Fitting a minibinder to the strands of YxdL

A phenylalanine stands out from a largely hydrophobic strand of YxdL, an ABC transporter ATP-binding protein from Eisenbergiella tayi, and an 80-residue minibinder surrounds it with a strand and a helix. All structures and binding effects here are computed, not measured.

Target sequence: MLLDGLSVIDNICLPQIIAGKDVFKMEVLANKLCSTFGISHIKDKYPAEISGGEKQRTSVARALINKPYIILADEPTGNLDSKSCRAVIDSFLQAKNELDATVFMVTHDSFAASFCDRVIVLKDGEVYSELTRNTSRIEFMDKLLDTLKKLGGDEIDNEQNHIKA

Starting binder: QELFILYWKGSSSEKSFLKILEKALEYIIKKFEDEDEVEIEAAYIRYTGGTVLVGSLRVRWRRSSDGRRSYELSVRLDRR

The two are predicted to dock like this:
Amino acid sequence: MLLDGLSVIDNICLPQIIAGKDVFKMEVLANKLCSTFGISHIKDKYPAEISGGEKQRTSVARALINKPYIILADEPTGNLDSKSCRAVIDSFLQAKNELDATVFMVTHDSFAASFCDRVIVLKDGEVYSELTRNTSRIEFMDKLLDTLKKLGGDEIDNEQNHIKA
Amino acid sequence: QELFILYWKGSSSEKSFLKILEKALEYIIKKFEDEDEVEIEAAYIRYTGGTVLVGSLRVRWRRSSDGRRSYELSVRLDRR
């Protein structure tokens, strides 16, 4: 995946080097991506010298160097504690702004969802609810939690009805 | 320049990927609905059990003279 013969920052820049892009602009963006994903301290190291998590963040930064219009992040927070979850979300929020991109994130984590501009709640593959944030994050989180409570209550009511049948 | 999230319950990760792709395509189609020809690149980043799959999606469409759209979707995933 990463080329062992290239440093972290050279791995990140490789797609733009192949495209013949401006070296100075490429280095500026690559350094910003390193900062965004918390790998600035390893940018001059080689893949054999960094952790698996650092390799992962390097691969993400390389994927973003070409300034994609859309970023699709599938379960980026996983089973992280709340502090680590916040750090990942902040990284994608920062990347969104730096790249002028639109981010689509899929998650089970309502904490992660509270930082987003729009939340589409799915139940069994169908849209249950759509929420747009036009208030403070705290107020939006309250609305989101109320929506999820209704989703859980609707499931309980349906189960009770089937039991009576 | 928005952050969207699909919060889901009960589905497998494969269904999550298809849904995120569907929503991204809906967004692109609506955003550029007046264009006769569009080519957009998206970065796909999937976190699975301590690994990260990175890929790209290219969506291209063209409106023919009869008003119908033809679509091309190219997907490339980096393994490892």
């Amino acid at each position: 995946m990463l080329l062992d013969g290239l440093s972290v920052i050279d791995n990140i820049c490789l797609p733009q080097i192949i495209a013949g892009k401006d070296v100075f602009k490429m280095e500026v963006l690559a350094n910003k991506l390193c900062s965004t994903f918390g790998i600035s301290h390893i940018k001059d190291k080689y893949p054999a010298e960094i952790s698996g998590g650092e390799k992962q963040r390097t691969s993400v930064a390389r994927a973003l160097i070409n300034k994609p219009y859309i970023i699709l992040a599938d379960e980026p927070t996983g089973n992280l504690d709340s502090k680590s979850c916040r750090a990942v979300i902040d990284s994608f929020l920062q990347a969104k702004n730096e790249l002028d991109a639109t981010v689509f994130m899929v998650t089970h984590d309502s904490f992660a969802a509270s930082f987003c501009d729009r939340v589409i709640v799915l139940k069994d593959g169908e849209v249950y609810s759509e929420l747009t944030r036009n208030t403070s994050r705290i107020e939006f989180m309250d609305k989101l939690l109320d929506t999820l409570k209704k989703l859980g209550g609707d499931e309980i009511d349906n189960e009770q009805n089937h039991i009576k049948a | 320049q928005e952050l969207f999230i699909l919060y889901w319950k009960g589905s497998s990760s494969e269904k999550s990927f298809l849904k995120i792709l569907e929503k991204a395509l809906e967004y692109i189609i609506k955003k550029f609905e007046d264009e006769d020809e569009v080519e957009i690149e998206a970065a796909y980043i999937r976190y699975t059990g301590g690994t990260v799959l990175v890929g790209s999606l290219r969506v291209r469409w063209r409106r023919s003279s009869d008003g119908r759209r033809s679509y091309e979707l190219s997907v490339r995933l980096d393994r490892r």

That phenylalanine is the target's F104. The binder's first strand runs between target strands V103–T107 and R118–L122, while its second pairs with Y69–D74. Below, residues numbered up to 54 are the binder's and higher ones are the target's. Each variant is made from, and compared with, the best design so far, called the parent.

The first variant combines I40Y and Y47T on the second strand. I40 touches target Y69, while Y47 pairs with the D74 backbone and lies against E75, P76 and F92. Predicted affinity decreases. The complex cannot be placed reliably, so no contacts explain the loss.

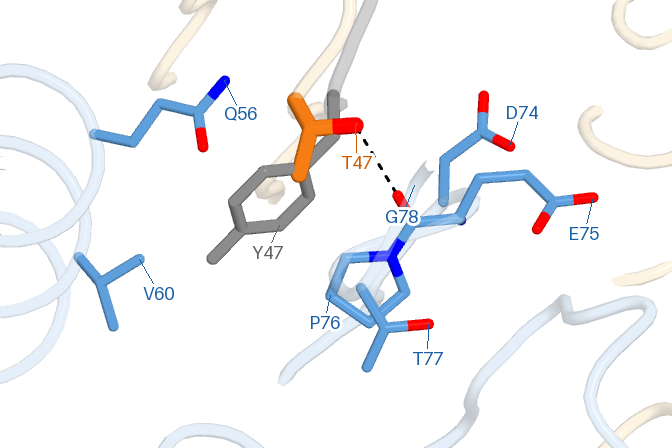
Y47T near target D74, E75 and P76, with the old side chain gray, the new one orange and target residues blue. Throughout, dashed lines are the polar contacts of just the one model drawn; the text goes by what most predictions agree on, which may be fewer bonds.

Next come K23F, in the helix over target F104 and I120, and A42F, on the second strand against I70. This variant ranks higher and becomes the parent. Both rings keep those contacts, with F23 adding V127 and F42 adding L72. Covering more hydrophobic surface probably helps, though neither replacement is tested alone.

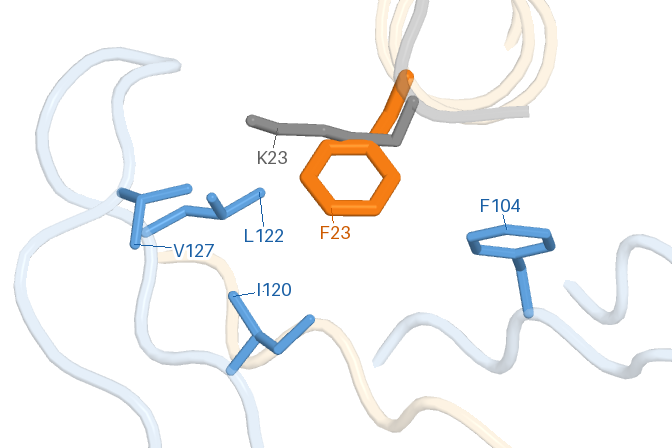
K23F beside target F104, I120 and V127.

F4V, I5L and F42L alter three hydrophobic residues: F4 by target F104 and R118, I5 by M105 and A113, and F42 by I70 and L72. Predicted affinity is about the same, and the parent stays. The new side chains reach nearly the same partners and keep the strand pairing, suggesting some freedom of shape.

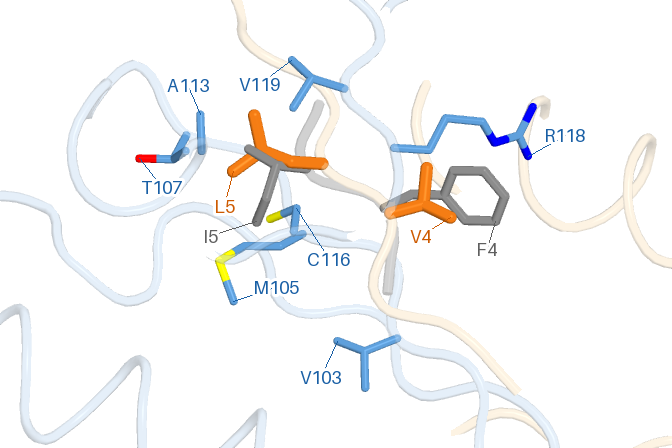
I5L and F4V among target V103, M105, A113 and R118.

I20V shortens a helix residue touching target L72 and V106, E41K reverses a charge beside P68, and R46L removes a salt bridge to D74. The variant underperforms in silico. K41 keeps its contacts and L46 still touches D74, but both V20 and F42 lose L72. Looser packing there may be the cost.

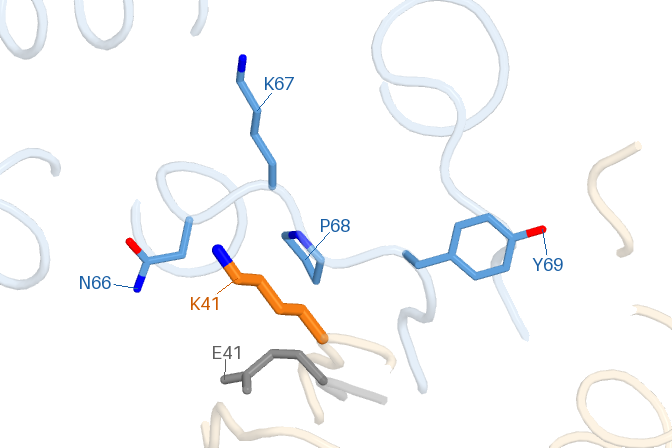
E41K near target N66, P68 and Y69.

F32Y and F42Y add hydroxyls to rings resting on target Y69 and on I70 and L72, respectively. Predicted affinity is much lower. Y32 gains a hydrogen bond to Y69 and Y42 keeps its neighbors, but the binder's third strand loses contact with Q56 and S59. Burying a polar group may be costly, though either ring could be responsible.

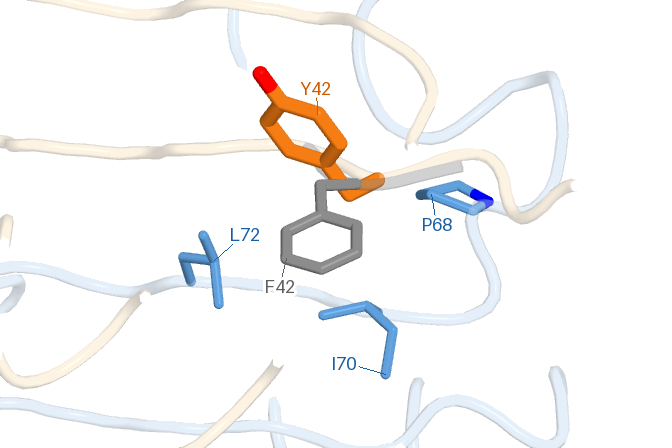
F42Y beside target P68, I70 and L72.

E41R and R46M revisit the glutamate by target P68 and the arginine bridging to D74. The ranking hardly moves, so neither is kept. R41 preserves the backbone pairing, while M46 only grazes Q56 and D74. The salt bridge looks dispensable, which casts suspicion on I20V in the earlier loss.

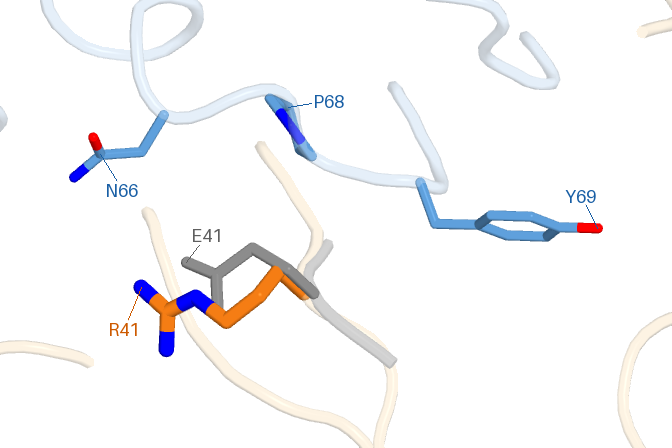
E41R near target N66, P68 and Y69.

W8S, K19H and T51H change a loop residue paired with the target's T107 backbone and two residues that brush G125 and Q56. Predicted affinity holds steady, and the parent remains. H19 settles against G125, while S8 and H51 make only glancing contact. These side chains probably contribute little in this parent.

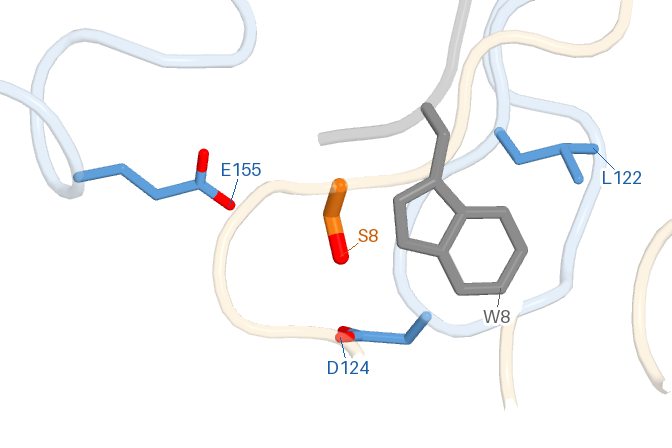
W8S near target L122, D124 and E155, with the old binder overlaid on the new pose.

F4A and Y27D remove two rings from target T102 and F104; F4 also touches R118 and I120, and Y27 touches I70. This variant ranks lower. D27 finds no lasting partner, and A4 moves into I5's former place by A113 and C116. Losing the helix's cover over F104 is a plausible cause.

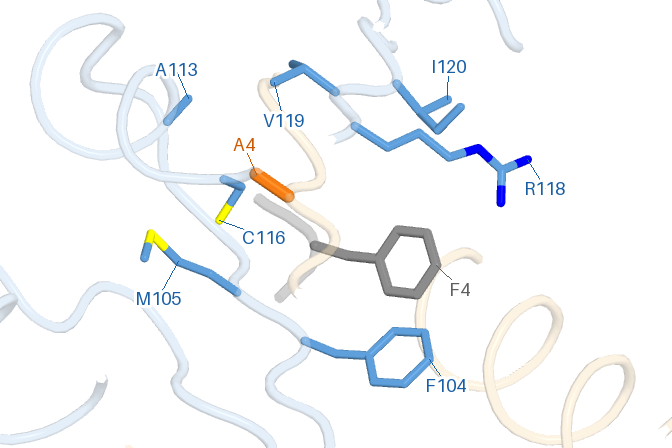
F4A among target F104, A113, C116 and I120.

F4A is next paired with Y7S, which replaces a ring lying along target H108–S110, V121 and L148. The variant performs like the parent in silico and is set aside. Both small residues make only faint contact, but binder W8 gains backbone pairing with L122, perhaps compensating. F4A can evidently be tolerated, pointing to Y27D in the previous variant.

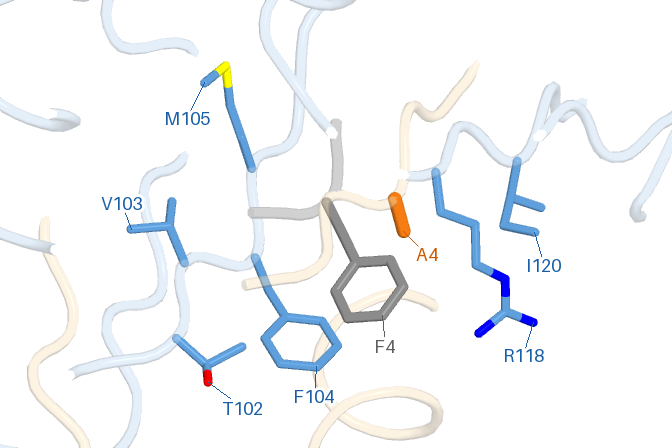
F4A near target M105, R118 and I120.

Another variant joins F4A with E2D and I20M. In the parent, E2 pairs with target V103 and forms a salt bridge with R118, and I20 touches L72 and V106. Predicted affinity increases, making this the new parent.

The first strand slips by one residue: L3 takes over F4's pairing with V103 and M105, A4 faces A113 and C116, and D2 forms a salt bridge with K96. Because side chains alternate sides along a strand, such a slip changes what each one faces. The longer M20 also reaches F104 and M105. Either the new register or the fuller packing could explain the gain.

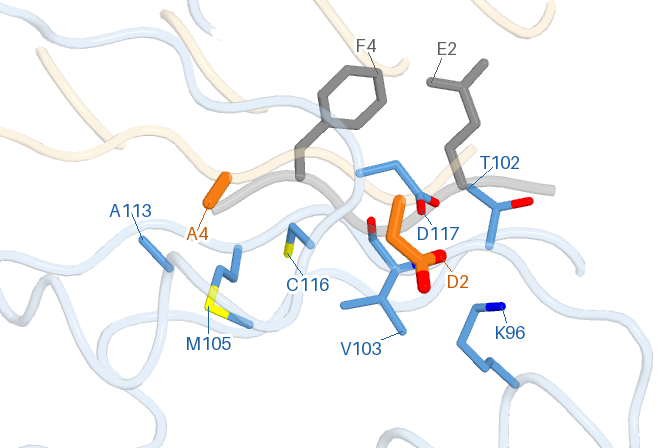
E2D and F4A among target K96, V103, A113 and C116.

L3K puts a charge where leucine meets target F104, R118 and I120, while F23V and F42L shrink the rings on F104 and I120 and on I70 and L72. Predicted affinity decreases sharply. The binder shifts, K3 loses the backbone pairing and V23 scarcely reaches F104. L42 keeps its contacts and was tolerated before, so the other two replacements are likelier causes.

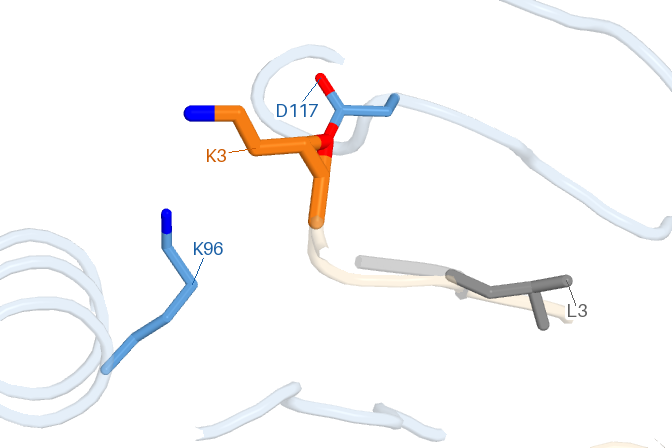
L3K near target K96 and D117, with the old binder overlaid on the new pose.

I5Y, Y27S and E41V follow. I5 now sits against target V106, I120 and L122, Y27 against I70, T102 and F104, and E41 against N66 and P68. The variant underperforms in silico. Y5 stays paired but trades V106 for F104, S27 only skims F104, and V41 loses its pairing with I70. The missing Y27 ring may again matter, though all three could contribute.

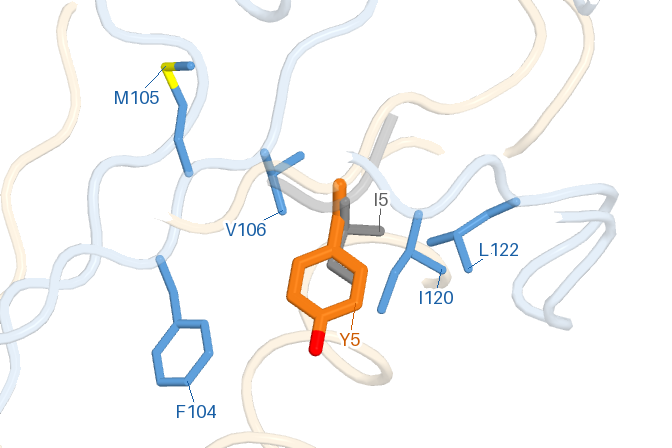
I5Y among target F104, V106, I120 and L122.

I5K replaces that same isoleucine, together with Y7W, where tyrosine hydrogen-bonds to target E75, and I40V beside Y69. Predicted affinity is lower. W7 spreads over a broad patch reaching L144 and L148, and V40 keeps Y69, but K5 loses its strand pairing and D2 its bridge to K96. Lysine probably suits this hydrophobic position poorly.

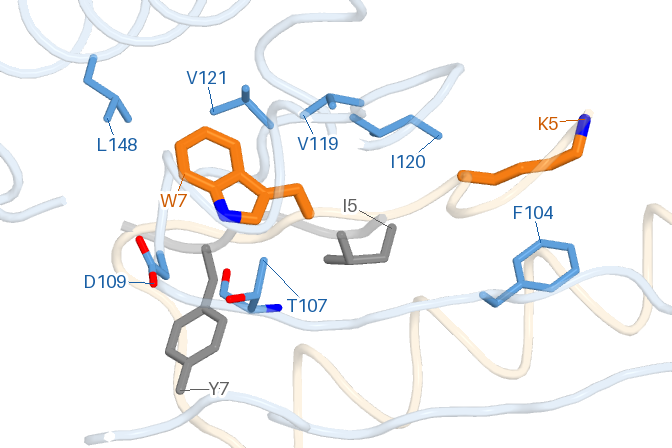
Y7W and I5K near target T107, I120 and L148, with the old binder overlaid on the new pose.

E26R changes a helix residue with no stable target contact, and Y47F removes the hydroxyl from a ring touching Q56, P76 and F92. The variant ranks level with the parent, which stays. R26 remains unengaged, while F47 pairs with D74 and lies against E75, P76 and F92. The hydroxyl seems unnecessary.

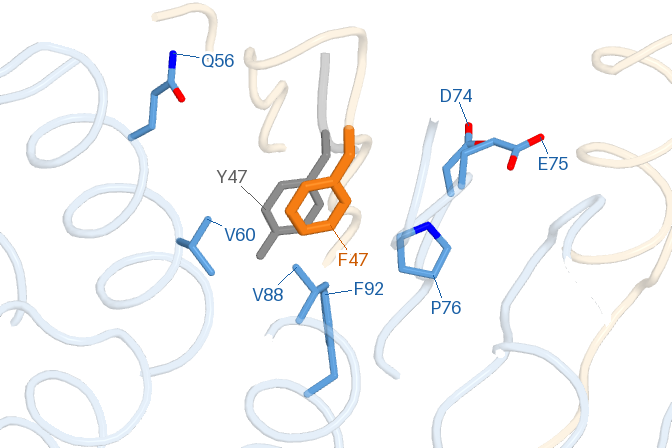
Y47F beside target D74, P76 and F92.

Y47F appears again with K19L, at a helix position resting on target L122. Predicted affinity is essentially unchanged, and neither is carried forward. L19 keeps L122 and F47 sits much as before. Leucine presumably does what the hydrocarbon part of lysine already does.

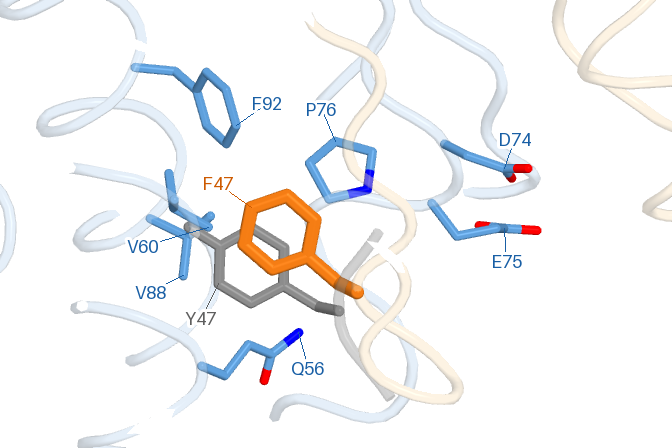
Y47F near target Q56, E75, P76 and F92.

Q1M and V54T now accompany Y47F. Q1 lies by target D117 and R118, and V54, on the third strand, touches A63. This variant outperforms the parent in silico and replaces it. M1 nestles among I89, L93, V103, M105 and C116 and pairs with the F115 and D117 backbones; T54 adds S59, and F47 reaches V60. Since Y47F brought no gain in two earlier variants, methionine filling a hydrophobic pocket is an attractive explanation, although T54 may share the credit.

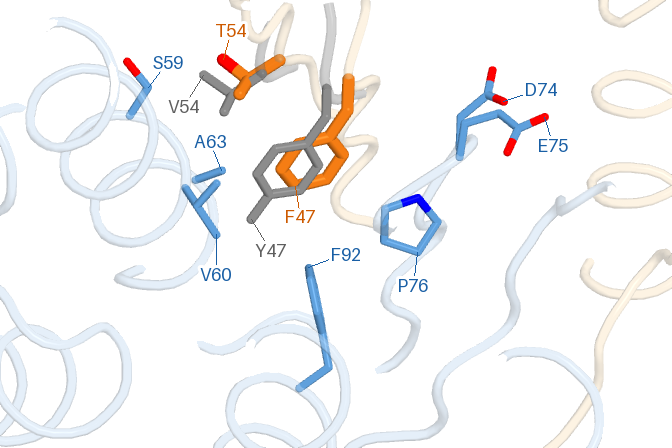
Y47F and V54T among target S59, V60, A63 and F92.

A24F enlarges a residue on target F104, Y27D replaces the ring over I70, T102 and F104, and A43V adds bulk beside P68. The variant ranks far lower. F24 gains I70, V43 gains A63 and D27 forms a salt bridge with R118. These additions apparently cannot make up for the lost ring, and crowding may also play a part.

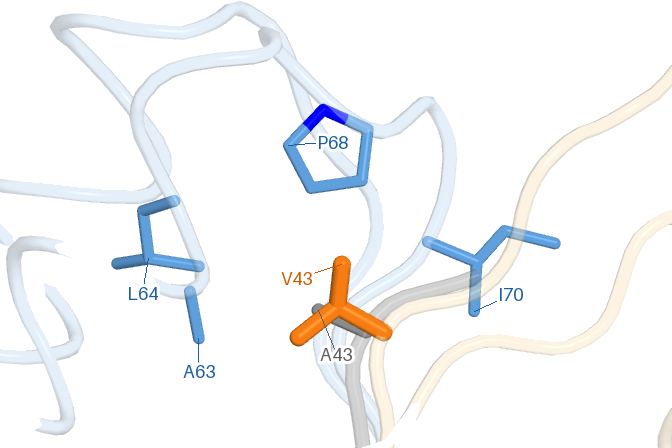
A43V near target A63, P68 and I70.

The best design overall carries Q1M, E2D, F4A, I20M, K23F, A42F, Y47F and V54T. Its predicted affinity is far higher than the starting binder's, and its interface is modelled with confidence.

Final binder: MDLAILYWKGSSSEKSFLKMLEFALEYIIKKFEDEDEVEIEFAYIRFTGGTVLTGSLRVRWRRSSDGRRSYELSVRLDRR

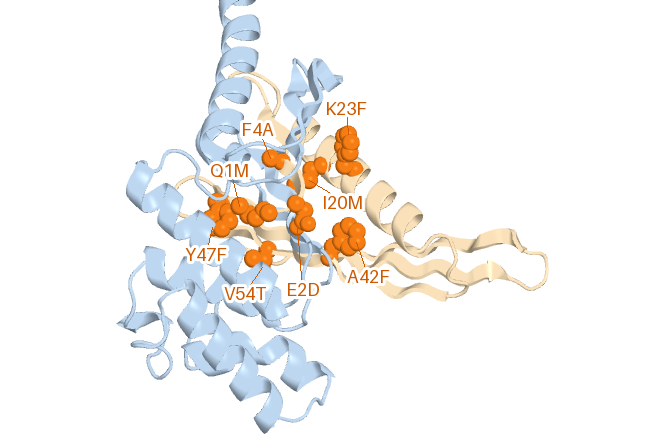
The final complex, with the target pale blue, the binder pale orange and side chains that differ from the start as orange spheres.

The predictions favor a binder that pairs its backbone with the target's strands, through positions 1–8 and 41–47, and covers the hydrophobic surface around F104. In the final register, the first strand has methionine at 1 in the target's L93 pocket, aspartate at 2 near K96, aliphatic residues at 3 and 5, and alanine at 4. The helix does best with a long hydrophobic side chain at 20 and rings at 23 and 27. The second strand suits phenylalanine or leucine at 42 and an aromatic residue at 47. These preferences are inferred from replacements made in groups.

Positions 19, 26 and 51 appear tolerant, and the salt bridge from 46 seems optional. The changes to avoid are those seen in variants with lower predicted affinity: lysine at 3 or 5, valine at 20 or 23, hydroxyls added together at 32 and 42 and, most consistently, a small polar or acidic residue in place of Y27.